# Reshaping a nanobody against a Prevotella sigma factor

The target is an ECF-subfamily RNA polymerase sigma-70 factor from an unclassified Prevotella.

Target sequence: MMDESRELILISKGNELAFDGFMDRHSQSMYNHAFGILGDKGLAEEVVSDVFLEVWKMRKKLLGIENINSWLSTVVYRKSVSCLRKEMLRRNQVCIDELPNFVFPQMQSPMDSMISEEELNRLSDAIEHLPAKCKHVFYLAKIEQMPYADICDMLKISLATVNYHVGYALRSLKKQLKAIV

Starting nanobody, numbered sequentially along the chain: QVQLVESGGGSVQAGGSLRLSCAASGNTFFLRRMGWFRQGPGKEREGVASIRKILGRTYYTDSVKGRFTISQDNAKNTIYLQMNSLKPEDTAMYFCAGRRRGSDEPLAPEDYDYWGRGTQVTVSS

Predicted starting complex, target first:
């Protein structure tokens, strides 16, 4: 495994193999985020491709980015929302300020996980019943493990609001896992 | 998983042209490179041409440079191989291949993860 700092140095110097490695490491998470917002495979793929092309074009400036993962997720978010709004306008739909939905990615048991397939299915169902904003914040906080401060900056919400959504999601999931009998 | 299906093979006279197509389906977005390979009778499989999906960079083996052109249509998830000025030595089973991870060798068969069934190209003298 290549050190991320070393990988970024190589990319900044135009190393295409290092860039392939960077894309391999980030593609799935970027796609999951874009698809969550857009609900459309083709549009999500286009967003991710556009972000990677932008990374390549600005490659000499990558070393100045404090947290590359948060930066990538923020760029994916911005392009996905822009794409969503364009699609709504093209279809003569009302443009809205908040996400109408967020499609959570399919979860898989980690190789050494103690979670059964049945428990994973119940967890997935509980997550899908969360409000869209709650699902999005929960995804960023727990799946992408984005620092709460960066989530605040991305979504322009307070830390109290991030804590509220994460807490609501966790309580809802705990209730569902106890819902036997 | 990724499925690759080739088409466009056939028989042609020397000096003629053919256009091969490879339609990709399944989880194809994560392919970093796609390419064309060929295997003649009694010979090992060799790289012909490849393309980087995001960057669009193309690579060709020396024997086909100037005669063959690889291209892609991302909307259709398809790559093409335009083969002009065909020679009898181009006769082979042509395979489409895909790779999810980067590699140092754009035309090395051992670096590709997914393979089609192939399409036969026969060039008569």
């Amino acid at each position: 495994m290549m050190d991320e700092s070393r990988e970024l140095i190589l990319i900044s110097k135009g190393n295409e193999l290092a860039f392939d490695g960077f894309m391999d490491r980030h593609s799935q998470s970027m796609y999951n985020h874009a698809f969550g917002i857009l609900g459309d495979k083709g549009l999500a793929e286009e967003v991710v491709s556009d972000v990677f092309l932008e990374v390549w074009k600005m490659r000499k400036k990558l070393l100045g980015i404090e947290n590359i993962n948060s930066w990538l997720s923020t760029v994916v978010y911005r392009k996905s929302v822009s794409c969503l709004r364009k699609e709504m306008l093209r279809r003569n739909q009302v443009c809205i300020d908040e996400l109408p939905n967020f499609v959570f990615p399919q979860m898989q048991s980690p190789m050494d996980s103690m979670i059964s397939e049945e428990e994973l299915n119940r967890l997935s169902d509980a997550i899908e019943h969360l409000p869209a904003k709650c699902k999005h914040v929960f995804y960023l906080a727990k799946i992408e493990q984005m620092p709460y401060a960066d989530i605040c900056d991305m979504l322009k919400i307070s830390l109290a609001t991030v804590n509220y959504h994460v807490g609501y999601a966790l309580r809802s999931l705990k209730k569902q896992l106890k819902a036997i009998v | 998983q990724v499925q690759l299906v080739e088409s466009g093979g056939g028989s042609v006279q020397a000096g003629g042209s053919l256009r091969l197509s490879c339609a990709a389906s399944g989880n194809t977005f994560f392919l970093r490179r796609m390419g064309w390979f060929r295997q003649g009778p009694g010979k090992e499989r060799e790289g012909v041409a490849s393309i980087r999906k995001i960057l669009g960079r193309t690579y060709y083996t020396d024997s086909v440079k100037g005669r063959f052109t690889i291209s892609q249509d991302n909307a259709k998830n398809t790559i093409y191989l335009q083969m002009n000025s065909l020679k009898p030595e181009d006769t082979a089973m042509y395979f489409c291949a895909g790779r999810r991870r980067g590699s140092d060798e754009p035309l090395a068969p051992e670096d590709y993860d997914y393979w089609g069934r192939g399409t036969q190209v026969t060039v008569s003298s």

All structures and binding outcomes here are computer predictions, not measurements.

## Step 1: F29L

The binder's F29, in CDR1, rests against target E45 and V48. Does F29L push predicted affinity up or down?

Up, and it becomes the running best. L29 lies against target S27, Q28 and Y31, while binder T28 gains a hydrogen bond to target E45. The smaller hydrophobic side chain probably lets the loop settle more comfortably.

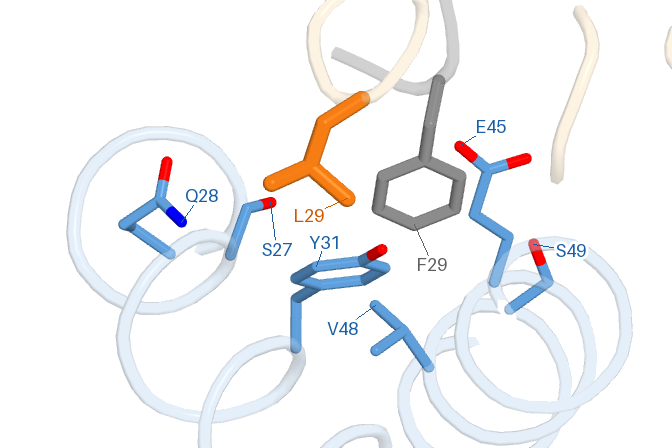
F29L near target S27, Q28, Y31, E45 and V48, with the old side chain gray, the new one orange and target residues blue. Dashes in these pictures mark polar contacts in a single prediction; a bond that most other predictions lack is treated as absent in the text.

## Step 2: R32K/R52F

Binder R32 (CDR1) touches target M23 and forms a salt bridge with D24; binder R52 (CDR2) bridges to target E16 and D20. Is R32K/R52F predicted to at least match the running best?

No, it falls far short, with no reliable pose. Phenylalanine offers those acids neither charge nor hydrogen bonds, a plausible cause, though the swaps are not separated here.

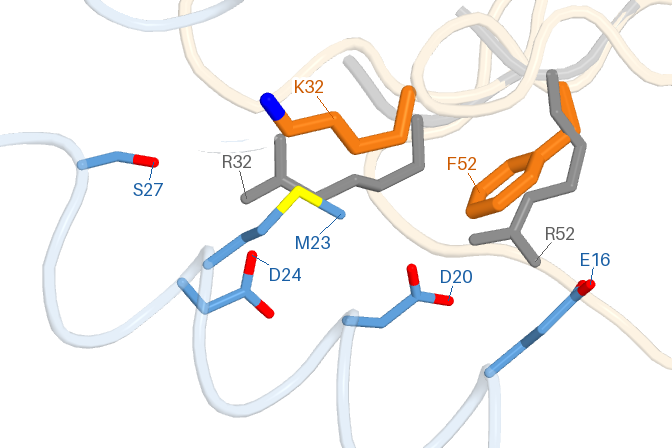
R32K/R52F laid onto the earlier pose, beside target E16, D20, M23 and D24.

## Step 3: R57Y

In CDR2, binder R57 makes a salt bridge with target E16. In what direction would R57Y move modelled binding?

Upward, so the swap is kept. Y57 leans on target E16 and hydrogen-bonds to W56, although binder I54 loses target M23. A ring with a polar tip may suit this partly aromatic spot better than a charge.

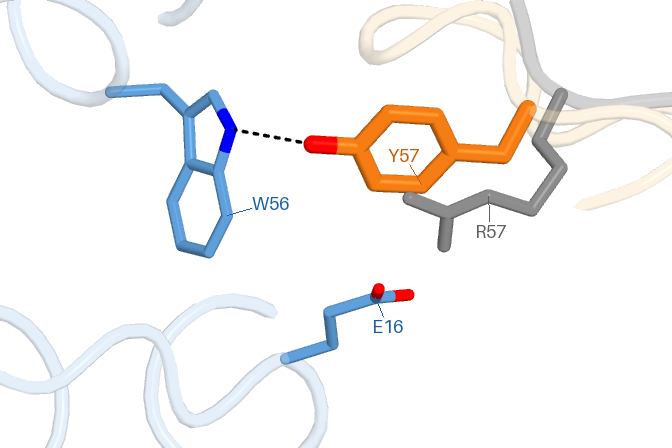
R57Y with target E16 and W56.

## Step 4: D104F

Binder D104, in CDR3, has no lasting target contact. With D104F, is the binder expected to hold on any differently?

Yes, it loses some hold, and D104 stays. F104 only grazes target D20, and binder I54 regains target M23. The ring is probably left exposed, with little to bury against.

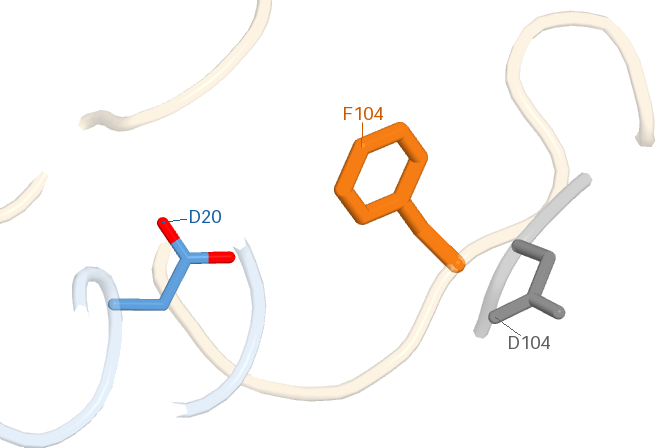
D104F near target D20, with the old binder laid onto the new pose.

## Step 5: T28L/I54V

Binder T28 (CDR1) now only brushes target E45, while binder I54 (CDR2) sits against target S49, F52 and L53. Does T28L/I54V raise or lower predicted affinity?

It raises it, and both swaps carry forward. L28 still just brushes E45, and V54 trades S49 for M23. Binder R32 gains a hydrogen bond to target M23's backbone, while binder R101 loses its salt bridge to target D24. Valine may fit the hydrophobic patch more neatly, but either swap could be responsible.

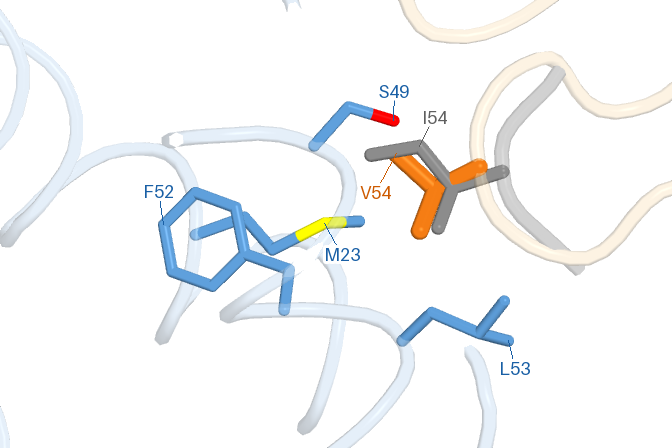
I54V among target M23, S49, F52 and L53.

## Step 6: L29Y

Binder L29 nestles against target S27, Q28, Y31 and V48. Does L29Y meet the running best's standard in the prediction?

No, it misses by a wide margin and yields no trustworthy pose. Since leucine also beat phenylalanine, this site seems poorly shaped for aromatic rings.

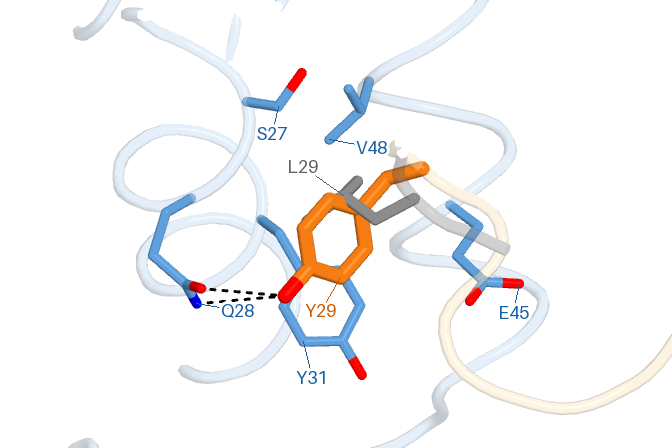
L29Y beside target S27, Q28, Y31 and V48.

## Step 7: G102R/D111N

In CDR3, binder G102 skims target L17 and D20, and binder D111 makes no regular contact. Which way would G102R/D111N shift computed binding?

Downward, so neither is kept. R102 touches D20 and hydrogen-bonds to L17's backbone, N111 stays clear, and binder R32 loses its backbone bond to target M23. The new contacts may not repay the loss of glycine's flexibility.

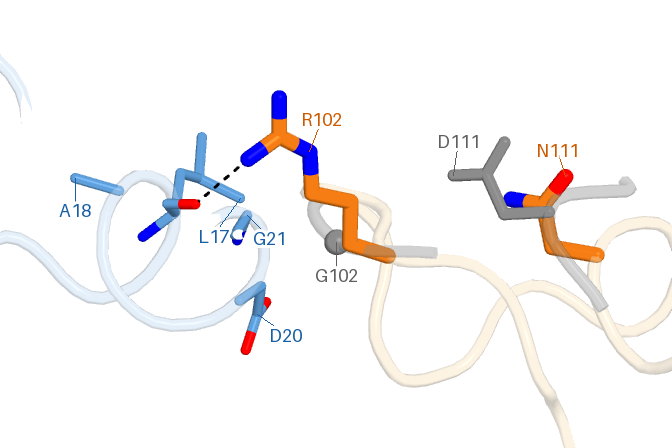
G102R/D111N, with target L17, A18, D20 and G21.

## Step 8: G102R/D104R

Binder G102 and D104 both graze target L17, and G102 also grazes D20. Does G102R/D104R change the modelled grip?

Yes, it weakens sharply, and no dependable pose emerges. Adding arginines beside the binder's R99, R100 and R101 may crowd the loop with positive charge, even facing an acidic surface.

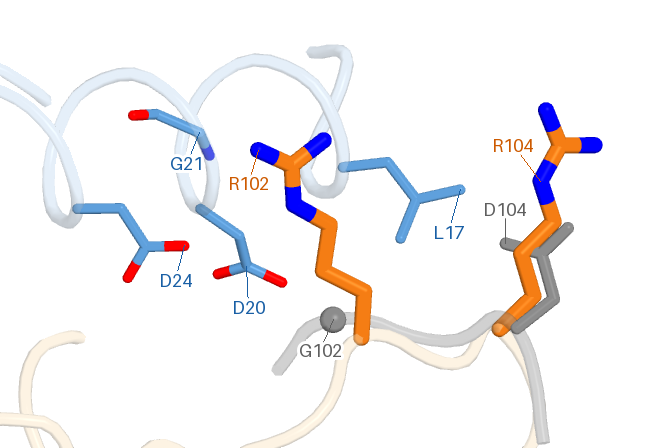
G102R/D104R near target L17, D20, G21 and D24.

## Step 9: Y112F

Binder Y112, in CDR3, has no consistent contact with the target. Does Y112F send predicted affinity up or down?

Neither, it seems, and the running best stands. F112 also stays off the target, so the hydroxyl probably matters little. Binder R32's backbone bond to target M23 drops out at no evident cost.

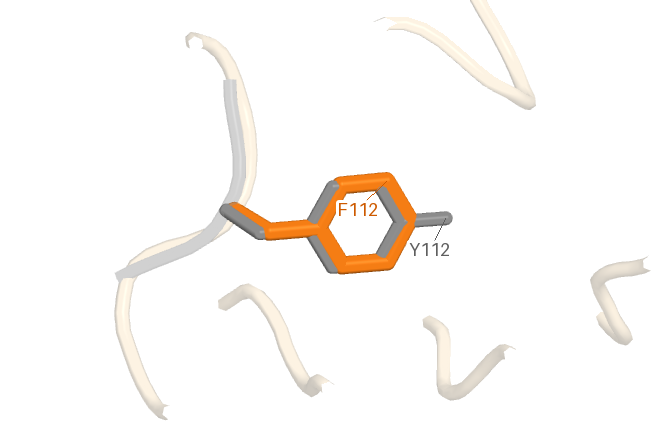
Y112F, with no target residue close enough to draw.

## Step 10: G102R/A108L

Binder G102 lightly touches target L17 and D20; binder A108, also in CDR3, makes no steady contact. Is G102R/A108L expected to be at least as good as the running best?

No, it is far worse. R102 lies along target L17, D20 and G21 and forms a salt bridge with D24, while L108 stays away. These attractive contacts don't explain the drop, but every variant carrying G102R has lost ground.

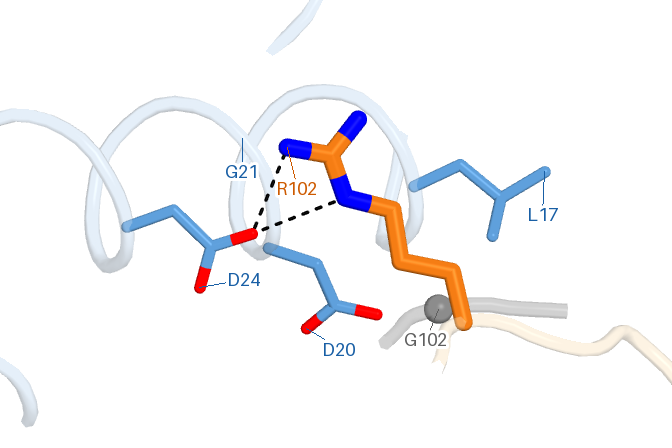
G102R against target L17, D20, G21 and D24.

## Step 11: L29M/S103Q

Binder L29 contacts target S27, Q28, Y31 and V48, and binder S103 (CDR3) grazes target L17. Where would L29M/S103Q take modelled binding?

Steeply downward. M29 loses V48 and Q103 finds no stable partner. Binder F30 also leaves target S27, and binder R32 loses its backbone bond to target M23. Flexible methionine may anchor CDR1 less well than branched leucine, though S103Q could contribute.

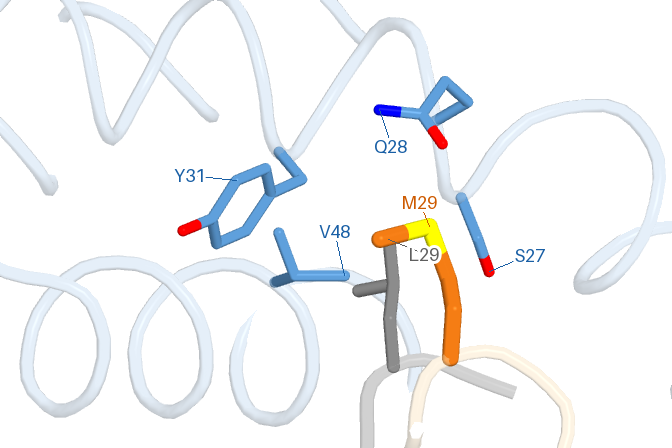
L29M with target S27, Q28, Y31 and V48.

## Step 12: L28H

Binder L28 makes only glancing contact with target E45. With L28H, does the predicted hold differ?

Yes, it is much weaker. H28 and binder N77 both hydrogen-bond to E45, and binder R32 reaches target D20. However, binder G26 loses its backbone bond to target K41, and binder L29 slides from target S27 and Q28 toward E45. The new bonds seem to pull CDR1 out of place.

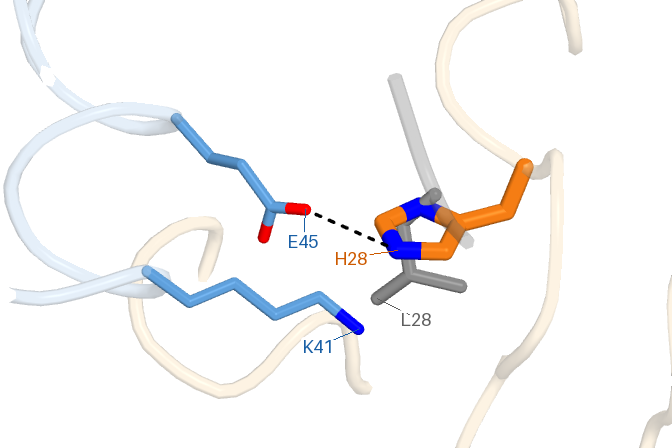
L28H with target K41 and E45.

## Step 13: A108L/Y112F

Neither A108 nor Y112 of the binder steadily touches the target. Does A108L/Y112F lift or lower computed affinity?

It stays about level, and the pair is not adopted. Both new side chains remain off the target, though binder G102's backbone gains a hydrogen bond to target D20. A108L looks harmless here, which points to G102R as the problem in step 10.

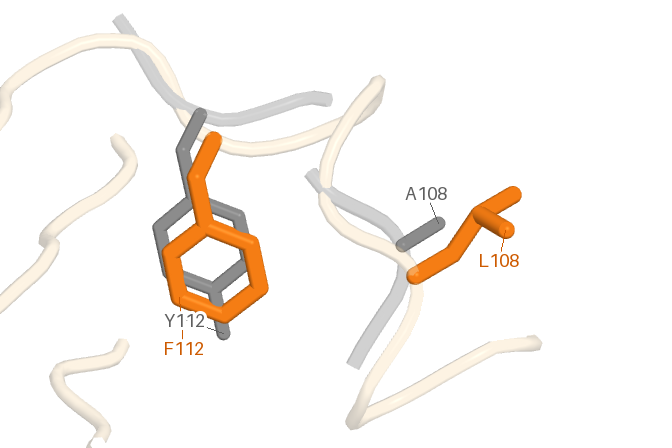
A108L/Y112F, with no target residue within drawing range.

## Step 14: L29N/L55V

Binder L29 sits on target S27, Q28, Y31 and V48, and binder L55 (CDR2) on target E16, F19 and W56. Does L29N/L55V clear the running best's bar in the model?

No, it lands far below, without a convincing pose. One hydrophobic anchor turns polar and the other shortens, and either could be to blame.

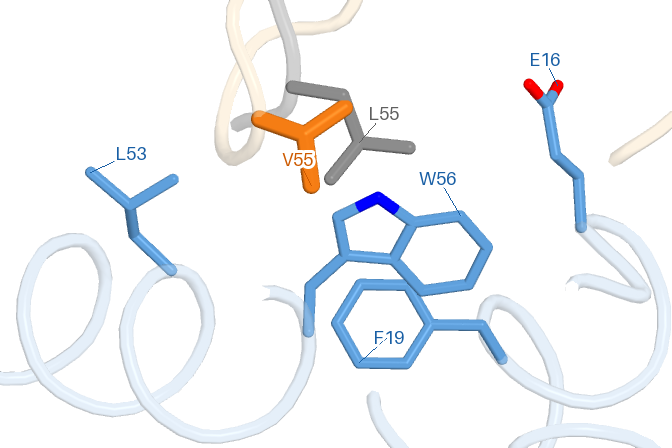
L55V near target E16, F19, L53 and W56.

## Step 15: F30N/R32K

In CDR1, binder F30 lies on target D24 and S27. Binder R32 forms a salt bridge with D24 and hydrogen bonds to S27 and M23's backbone. In what direction would F30N/R32K move predicted binding?

Upward, giving a new running best. N30 touches M23 and S27 and hydrogen-bonds to D24. K32 gives up arginine's hydrogen bonds but keeps the salt bridge and rests on target D20 and M23. A small polar residue plausibly suits this polar face, although credit belongs to the pair. Lysine's acceptance here casts suspicion on R52F in step 2.

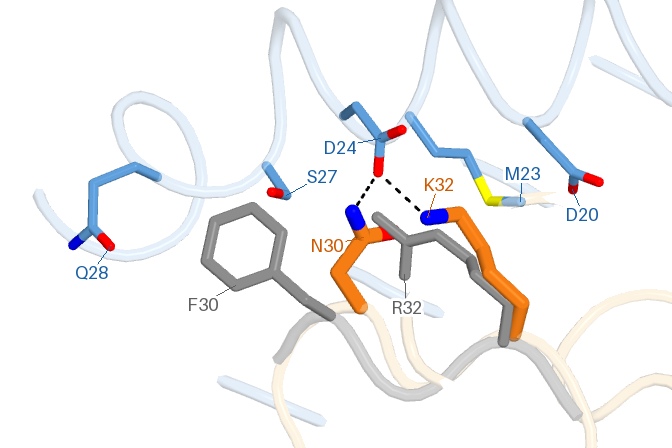
F30N/R32K with target D20, M23, D24 and S27.

## Step 16: L28I/L55V

Binder L28 now hydrogen-bonds through its backbone to target E45, and binder L55 contacts target E16, F19 and W56. Is L28I/L55V expected to hold on any differently?

Yes, far less well. I28 touches E45 without that bond, and V55 keeps only W56. Binder L29 loses target Q28, and binder N30 loses target M23 and its bond to D24. Valine may be too short to span F19 and W56, consistent with step 14, but it is never tried alone.

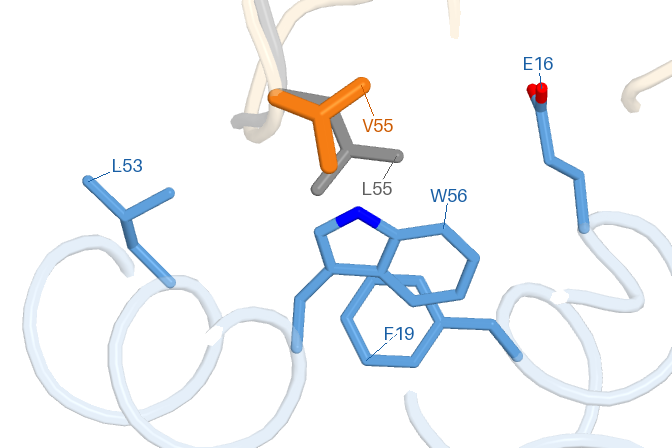
L55V beside target E16, F19 and W56.

## Step 17: N27E/R100E

Binder N27 (CDR1) skims target K41 and E45, and binder R100 (CDR3) skims target D24. Does N27E/R100E push modelled affinity up or down?

Far down. The pose shifts and neither glutamate settles on the target. Binder L28, L29 and N30 lose their respective links to target E45, Q28 and M23. Repulsion from the target's E45 and D24 is a likely reason.

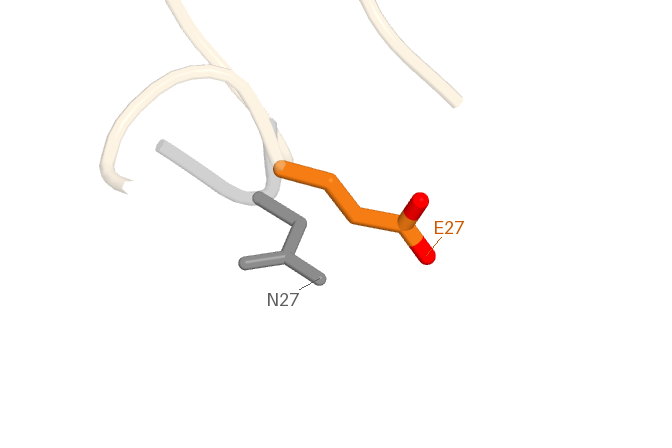
N27E, with the old binder laid onto the new pose and no target residue near enough to draw.

## Step 18: R52H

Binder R52 forms salt bridges with target E16 and D20. Is R52H predicted to equal the running best?

Yes, and it surpasses it, so the swap is kept. H52 lies against target E16 and F19 and hydrogen-bonds to D20, while binder R33 takes over the salt bridge to E16. Binder V54 gains target F19 and binder N30 bonds to target S27, though N30 loses target M23 and binder Y57 loses E16. Histidine seems to combine compact packing with a hydrogen bond that phenylalanine cannot supply.

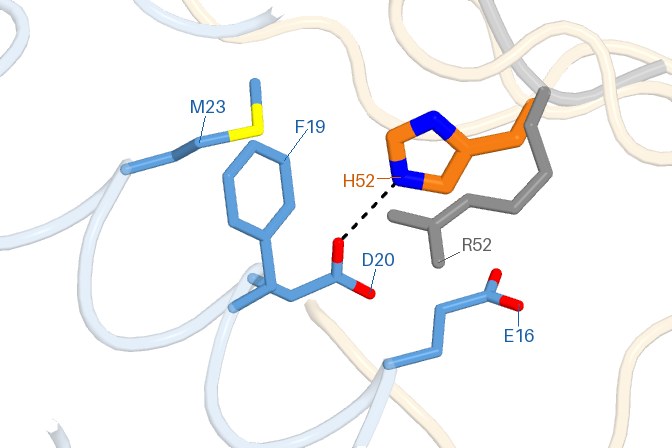
R52H with target E16, F19, D20 and M23.

## What does this target want from a binder?

The best design overall carries T28L/F29L/F30N/R32K/R52H/I54V/R57Y and is predicted to bind far better than the start, with a confidently modelled interface.

Final sequence: QVQLVESGGGSVQAGGSLRLSCAASGNLLNLKRMGWFRQGPGKEREGVASIHKVLGYTYYTDSVKGRFTISQDNAKNTIYLQMNSLKPEDTAMYFCAGRRRGSDEPLAPEDYDYWGRGTQVTVSS

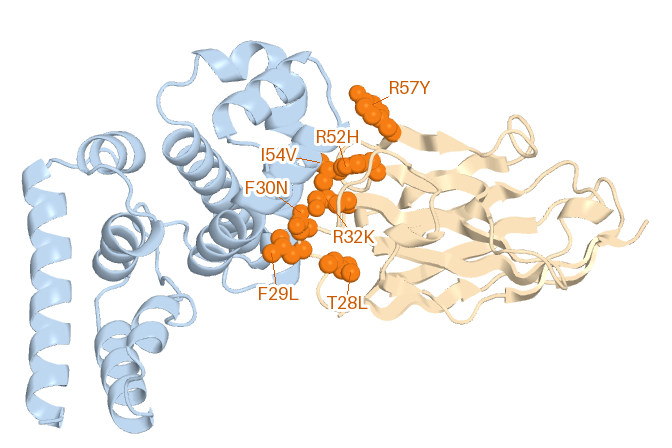
The whole final complex, with the target pale blue, the binder pale orange and side chains that differ from the start as orange spheres.

The predictions favor gripping the target's helices through CDR1 and CDR2. In CDR1, they favor leucine at binder position 29, against target S27, Q28, Y31 and V48, with backbone bonds from binder G26 and L28 to target K41 and E45. In CDR2, they favor aliphatic V54 and L55 on the hydrophobic patch of target F19, M23, F52, L53 and W56, with binder Y57's ring and hydrogen bond at W56.

The target's acidic E16, D20 and D24 are best met by hydrogen-bond donors at binder positions 30 and 52 and positive charges at 32 and 33.

The predictions disfavor aromatic rings at binder position 29, histidine at 28 and phenylalanine at 104. On evidence from paired swaps, they also disfavor shortening L55, replacing G102 with arginine and placing glutamates near the target's acids. None of the CDR3 swaps tried helps, and an added salt bridge or hydrogen bond is no guarantee of better predicted binding.